# Fitting a minibinder around a tryptophan

A tryptophan, with the largest ring system of any amino acid, sits on a helix at this site on the DUF4102 domain-containing protein from Paracoccus. Beside it run strands that mix hydrophobic and charged side chains. Our starting point is an 85-residue helical minibinder.

Target: MTLTVKQVEAAKFGLSQERLSDGNDLYLRLYPLGKKGFQVQIAVTEGQRRRVWINLSDFPKVSLRQARDTAVWVRMQASRG

Starting binder: SPYKEAALRLRRRILAAVKAQFERTRRRFERARESGDEKEARRLAADLEVLADLMKKLKKQIRFVEENDDPELYSNFPGYSEAEQ

Here is the predicted structure of the unmutated complex.
Amino acid sequence: MTLTVKQVEAAKFGLSQERLSDGNDLYLRLYPLGKKGFQVQIAVTEGQRRRVWINLSDFPKVSLRQARDTAVWVRMQASRG
Amino acid sequence: SPYKEAALRLRRRILAAVKAQFERTRRRFERARESGDEKEARRLAADLEVLADLMKKLKKQIRFVEENDDPELYSNFPGYSEAEQ
Repeated sequence: MTLTVKQVEAAKFGLSQERLSDGNDLYLRLYPLGKKGFQVQIAVTEGQRRRVWINLSDFPKVSLRQARDTAVWVRMQASRG
Repeated sequence: SPYKEAALRLRRRILAAVKAQFERTRRRFERARESGDEKEARRLAADLEVLADLMKKLKKQIRFVEENDDPELYSNFPGYSEAEQ
């Protein structure tokens, strides 16, 4: 379920899914021009349960470890409602 | 729509939290600089850069959601617009 740094480094648009899951609602989004953006999926319930994407920093500017820490923090802020 | 409003409220709540953390981190950075703790100052500067980037991305997403009424653009695959590239 979780990605490795090697998998993140090797990921390319068009070779796999456009979003790769790292678990805990953290994803790596692959863009056509080569950008790799971390995203967190957060549930929004207003009648039907739906999900939104919160964009985080891009790889490799931030490491996979930093992205995981940021994702936990962002999810925590979202739940403090 | 109620969904659009809830999505905006969520993003705005996170943005407010990021802004508050940025200000706290900025103050710590200034104190580290004043005390000559260069290692801590460098660490905090890196943190500020990440927080600034998050604010930029959140503001952009909020603007996109405000300007678009198609739920599919921000619920299932909201990041595949020109604003995301």

Both the complexes and the binding outcomes here are computed, with nothing measured.

The binder's first helix lies against that tryptophan, W73, and its second meets the target's N55 through D58. A script picks changes to the binder, and each variant is compared with the working design, the best one so far.

## 1. What do Q21K + S75E do?

The binder's Q21 rests on the target's W73, while S75 only grazes the target's R51 and W53.

Result: Predicted binding is stronger, and both changes enter the working design. K21 stays on the tryptophan. E75 forms a salt bridge with the target's R50 and packs against V52. A longer side chain may reach this strand better than serine, though either change could be responsible.

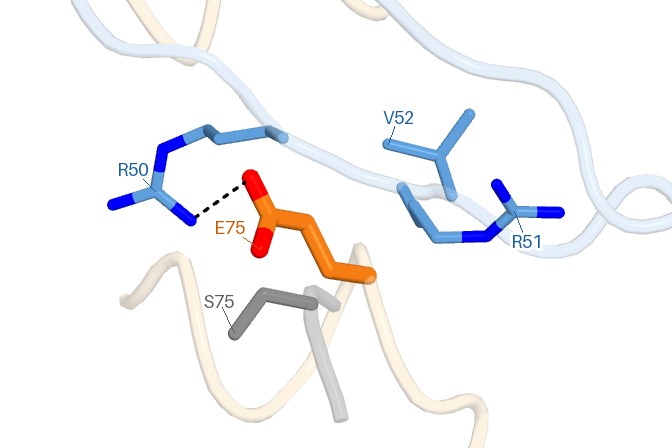
S75E near the target's R50, R51 and V52, with the old side chain gray, the new one orange and target residues blue. The close-ups each come from a single predicted structure, whose polar contacts are dashed; the description keeps to bonds found in a majority of the models.

## 2. How does E75Q + E82K compare?

The binder's E75 holds that salt bridge, and E82 brushes the target's L33.

Result: The prediction is about level, so the working design stays. Q75 loses the bridge and K82 finds no steady partner. The charge pair with the target's R50 therefore looks dispensable.

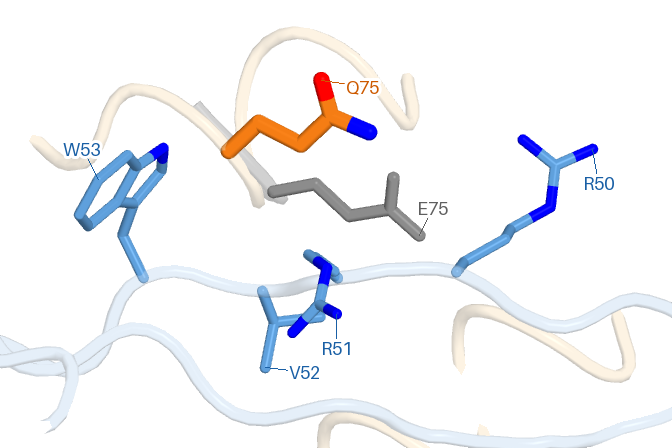
E75Q beside the target's R50, R51, V52 and W53.

## 3. What happens with V18A + D53Q + P78E?

The binder's V18 packs on the target's W73. D53 hydrogen-bonds to the target's S57 and pairs with K61, while P78 skims the target's R29.

Result: This variant comes out ahead in the prediction, and all three changes carry forward. A18 still touches the tryptophan, Q53 lies against the target's K61 and V62, and E78 hydrogen-bonds to the target's N55. Alanine may let the first helix settle more comfortably against the ring, but its contribution is not isolated.

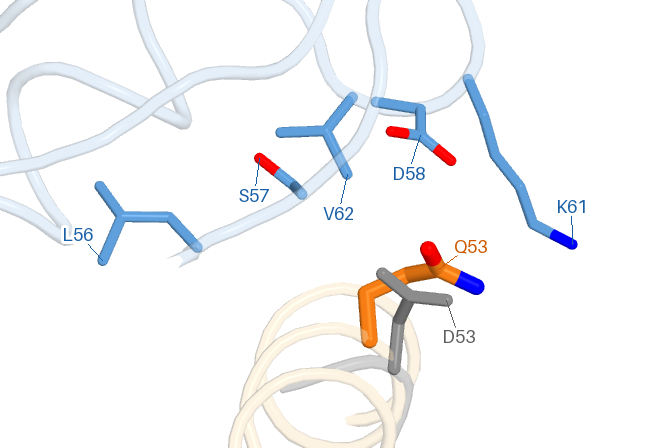
D53Q among the target's L56, S57, D58, K61 and V62.

## 4. What about V50T + L54Y + E84I?

The binder's V50 packs on the target's V62 and Q66. L54 contacts the target's L56, W73 and V74, and makes a backbone hydrogen bond with L56. E84 has no steady contact.

Result: Predicted binding is far weaker. T50 hydrogen-bonds to the target's Q66 but leaves V62. Y54 loses the tryptophan and the backbone bond to L56, reaching the target's T70 and S57 instead, while I84 stays free. Polar groups and extra bulk probably suit this largely hydrophobic patch poorly.

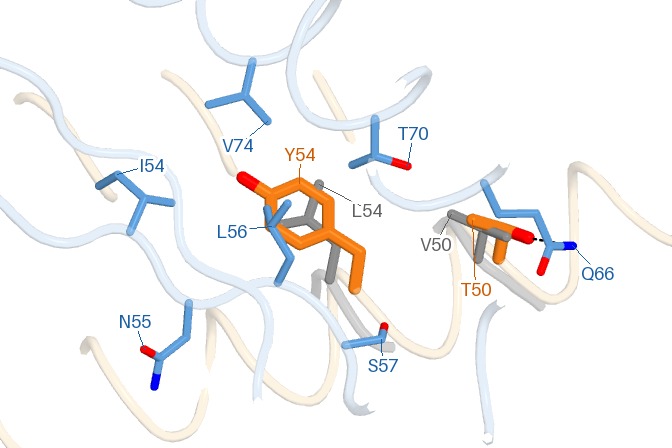
L54Y and V50T with target residues including L56, S57, Q66, T70 and V74.

## 5. Where does A18V + L58Y + E75F lead?

The binder's A18 sits on the target's W73, and L58 grazes the target's I54. E75 now packs on the target's V52 and hydrogen-bonds with R19 and the W53 backbone.

Result: The variant falls far behind in the prediction, and the model cannot place it reliably, so there are no new contacts to read. Valine occupied position 18 in the starting binder, which casts some suspicion on the two new aromatic rings.

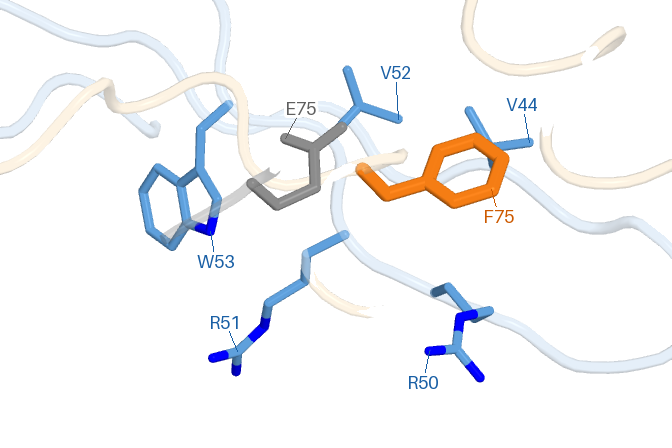
E75F, with the variant laid onto the earlier design's pose, near the target's V44 and R50 through W53.

## 6. What do P2R + Q85Y bring?

At the binder's two ends, P2 brushes the target's E46, and Q85 packs on the target's Y31 and makes a backbone bond with L33.

Result: Predicted binding is essentially unchanged, and neither change is kept. R2 remains marginal. Y85 preserves both contacts and adds the target's K35, but extra packing at a chain end may be too loose to matter.

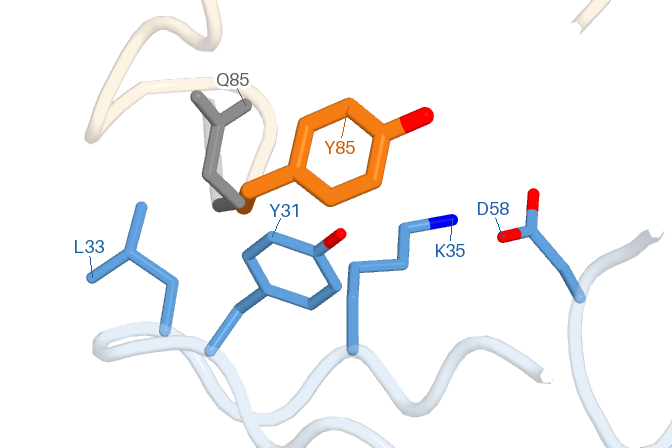
Q85Y beside the target's Y31, L33, K35 and D58.

## 7. How does A18L + G79S fare?

The binder's A18 offers only a methyl group to the target's W73, and G79 has no steady partner.

Result: The pair is predicted to weaken binding. L18 still meets the tryptophan and S79 remains unengaged, but the binder's L54 loses both the ring and its backbone bond with the target's L56. The larger leucine plausibly crowds its neighbor on the second helix out of place.

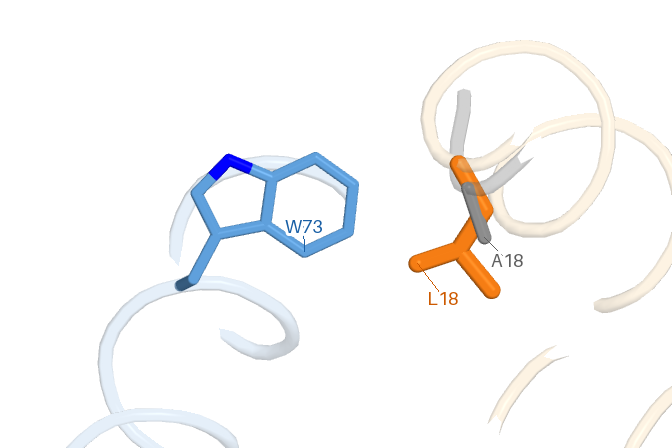
A18L against the target's W73.

## 8. What follows from R13I + E78Y?

The binder's R13 hydrogen-bonds to the backbone of the target's A78, and the binder's E78 to the target's N55.

Result: The score shows little difference, and the working design stands. I13 packs on the target's G81, while Y78 only skims N55. Both hydrogen bonds disappear, suggesting that neither is essential, perhaps because water can satisfy the same groups.

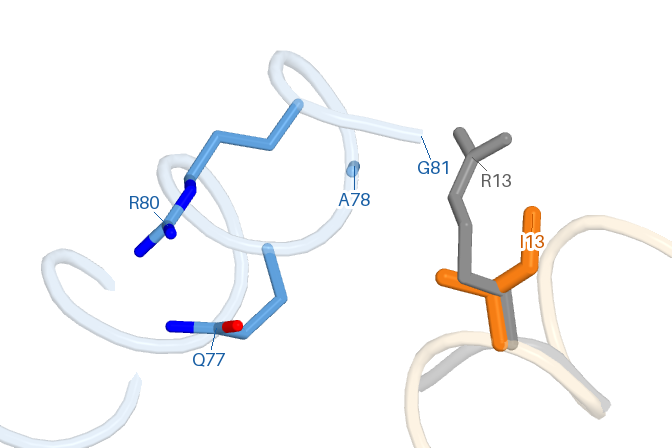
R13I near the target's Q77, A78, R80 and G81.

## 9. What is the effect of K57H + A83L?

The binder's K57 lies along the target's N55, L56 and S57 and forms a salt bridge with D58, close to the like-charged K35. The binder's A83 touches nothing consistently.

Result: The prediction is roughly a tie, so neither change carries forward. H57 keeps the packing and hydrogen-bonds to the target's D58, while L83 stays free. Giving up an attraction and a repulsion together may balance out.

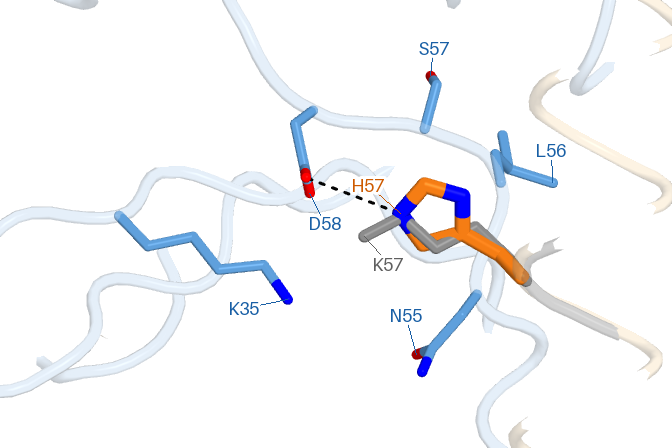
K57H with the target's K35 and N55 through D58.

## 10. How does A18F + Y80M turn out?

The binder's A18 contacts the target's W73, and Y80 rests on the target's P32.

Result: This variant is inferior by the score. F18 reaches the target's W73 and V74, but M80 lets go of the proline. As with leucine at 18, the binder's L54 loses its backbone bond, and Q53 slips off the target's V62. Crowding near the tryptophan and the lost proline contact could both contribute.

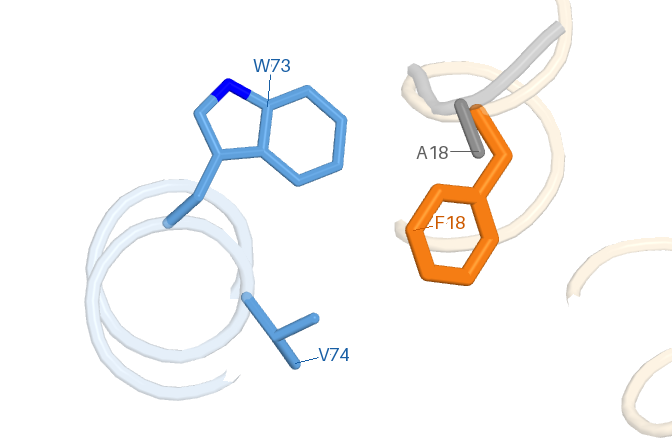
A18F beside the target's W73 and V74.

## 11. What about A18F + N76Y + G79F?

Again the binder's A18 starts on the target's W73. N76 hydrogen-bonds with the target's R19 and, through its backbone, R29. G79 makes no steady contact.

Result: The combination is predicted to weaken binding sharply. F18 behaves as before, with the same losses on the second helix. F79 packs on the target's R29, but Y76 forfeits both hydrogen bonds. The steeper drop suggests that at least one of these two third-helix rings adds a cost of its own.

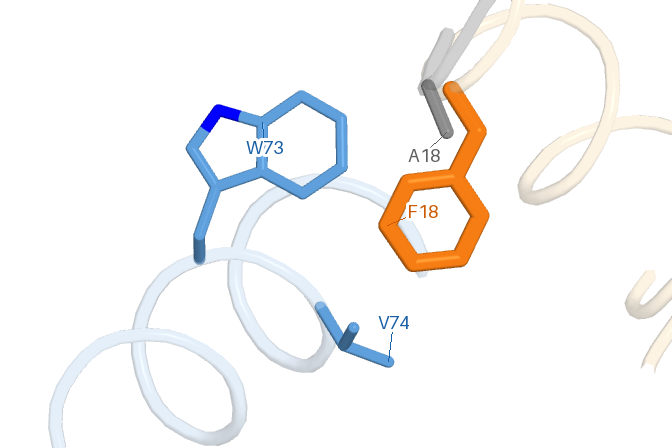
A18F with the target's W73 and V74.

## 12. What do E78R + Q85Y do?

The binder's E78 hydrogen-bonds to the target's N55, while Q85 meets the target's Y31 and L33.

Result: Predicted binding holds about steady, and the working design is retained. R78 forms a salt bridge with the target's E18 but also approaches the positive R19, which may cancel the benefit. Y85 again packs on the target's Y31 and K35, this time without the backbone bond.

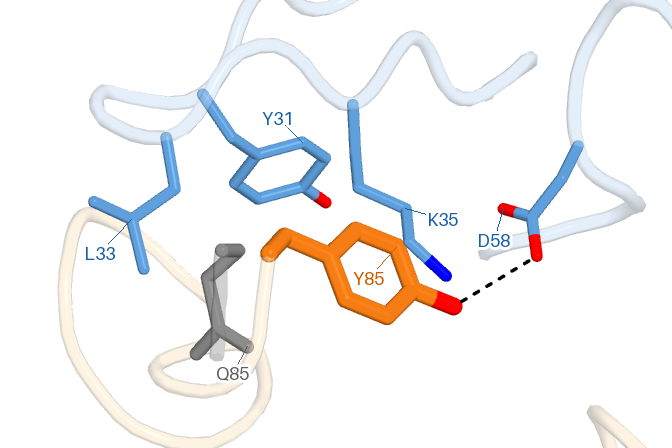
Q85Y near the target's Y31, L33, K35 and D58.

## 13. How does R11Y + I14A + K21I compare?

All three sit on the binder's first helix. R11 bonds to the target's W53 backbone and packs on I54, I14 lies against the target's I54 and V74, and K21 covers W73.

Result: The variant comes out far behind in the prediction. Y11 keeps the arginine's contacts and I21 stays on the ring. A14, however, leaves both hydrophobic partners, and the binder's A18 comes off the tryptophan. A gap where isoleucine used to be is the likeliest explanation, though it is not tested alone.

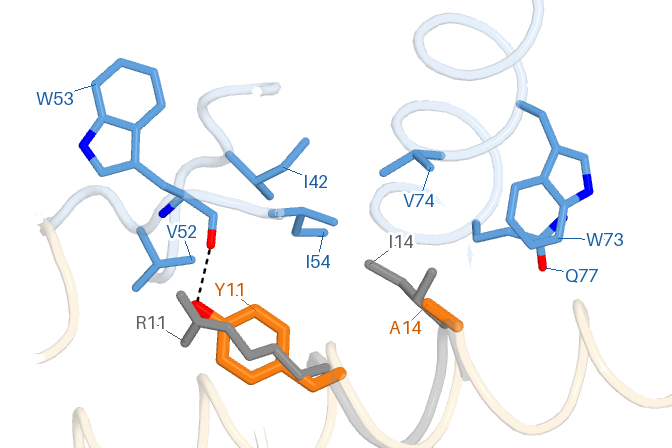
R11Y and I14A among target residues including V52, W53, I54, W73 and V74.

## 14. What happens with R13Y + A18I + E75M?

The binder's R13 bonds to the target's A78 backbone, A18 touches W73, and E75 engages the target's R19, V52 and W53.

Result: Predicted binding is much weaker. Y13 packs on the target's Q77, R80 and G81, I18 remains on the tryptophan, and M75 barely reaches the strand. The binder's V50 and Q53 both lose the target's V62. Since positions 13 and 75 have accepted other replacements, bulk at 18 is a reasonable suspect.

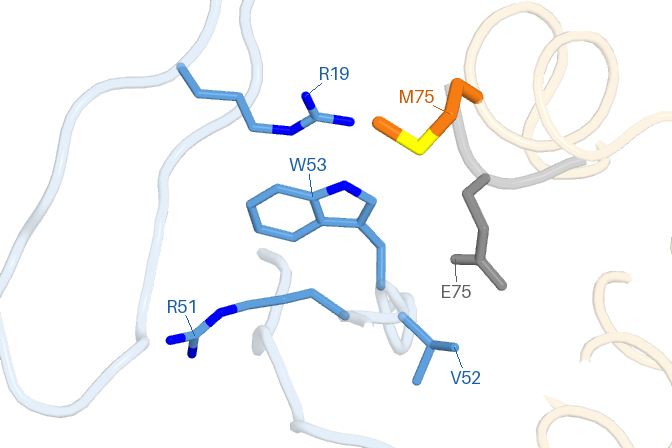
E75M near the target's R19, R51, V52 and W53.

## 15. Where does L10M + A18L lead?

The binder's L10 nestles among the target's I42, V52 and A78, and A18 lies on W73.

Result: The pair is inferior by the score. M10 trades the target's V52 for I54, L18 stays on the ring, and the binder's R11 loses its bond to the target's W53 backbone. Leucine at 18 is common to this setback and variant 7, so methionine need not be the cause.

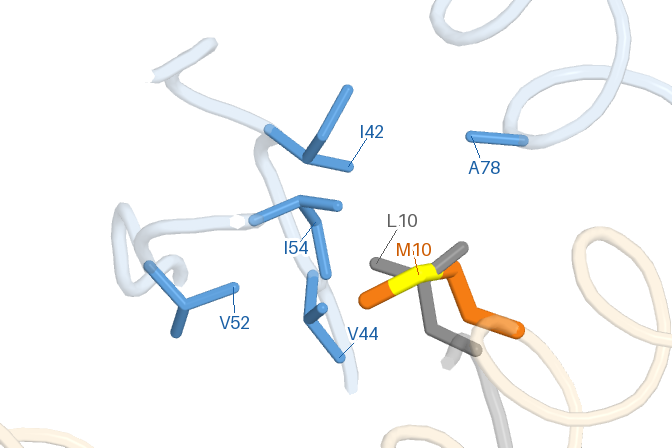
L10M among the target's I42, V44, V52, I54 and A78.

## 16. What is the effect of E78R + A83K?

The binder's E78 has its hydrogen bond to the target's N55, and A83 has no regular partner.

Result: The prediction hardly moves, and the changes are set aside. R78 finds no steady contact this time, while K83 just brushes the target's K35. Position 78 appears to tolerate either charge.

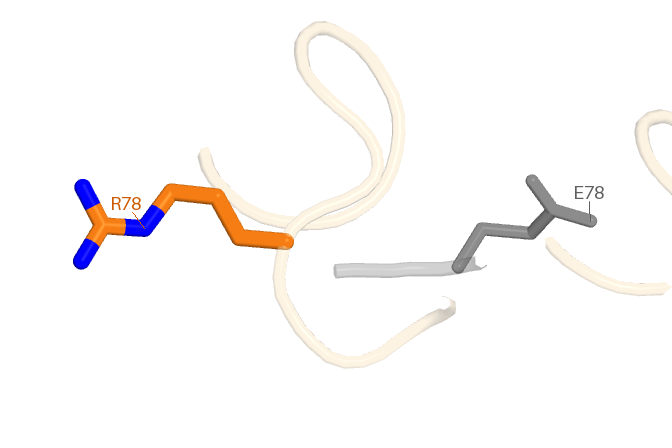
E78R, with the old binder laid onto the new pose and no target residue close enough to draw.

## 17. How does E75K + N76D fare?

The binder's E75 contacts the target's R19, V52 and W53, and N76 hydrogen-bonds with the target's R19 and R29.

Result: Predicted binding is about the same, leaving the working design in place. K75 only grazes the target's W53, while D76 forms a salt bridge with R29. That new pair may offset the lost contacts, or these polar interactions may simply count for little.

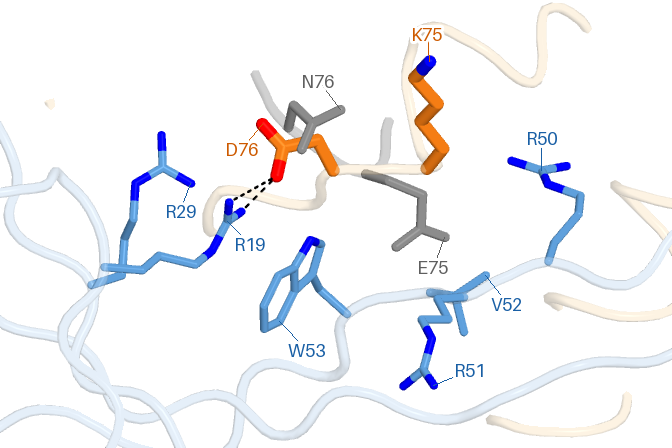
N76D and E75K with the target's R19, R29 and R50 through W53.

## What this target wants

The best design is variant 3, carrying V18A + Q21K + D53Q + S75E + P78E. Its predicted binding is stronger than the starting binder's, and its interface is modeled with confidence.

Final binder: SPYKEAALRLRRRILAAAKAKFERTRRRFERARESGDEKEARRLAADLEVLAQLMKKLKKQIRFVEENDDPELYENFEGYSEAEQ

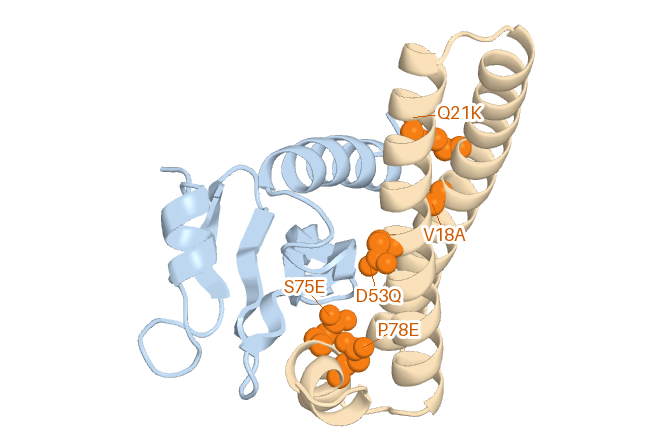
The final complex, with the target pale blue, the binder pale orange and side chains that differ from the start as orange spheres.

Every variant combines changes, so advice about single positions is inferred. The predictions favor a close hydrophobic fit around the target's W73, V74 and I54. On the binder's first helix, that means aliphatic L10 and I14, small alanines at 17 and 18, and K21 lying against the ring. On the second, they favor V50 and L54, with Q53 reaching the target's V62.

Polar contacts border this core. The binder's R11 and Q61 bond to the backbone of the target's strand, position 57 suits a side chain that can bond to the target's D58, and position 76 suits a small polar partner for the target's R29. Binder positions 13, 75 and 78 and the chain ends are more forgiving, although both variants with a hydrophobic residue at 75 fare badly.

Above all, the predictions argue against enlarging the binder's A18, since every variant that does so falls behind. They also caution against shrinking I14, putting polar or bulkier groups at 50 and 54, and placing aromatic rings at 76 and 79 together.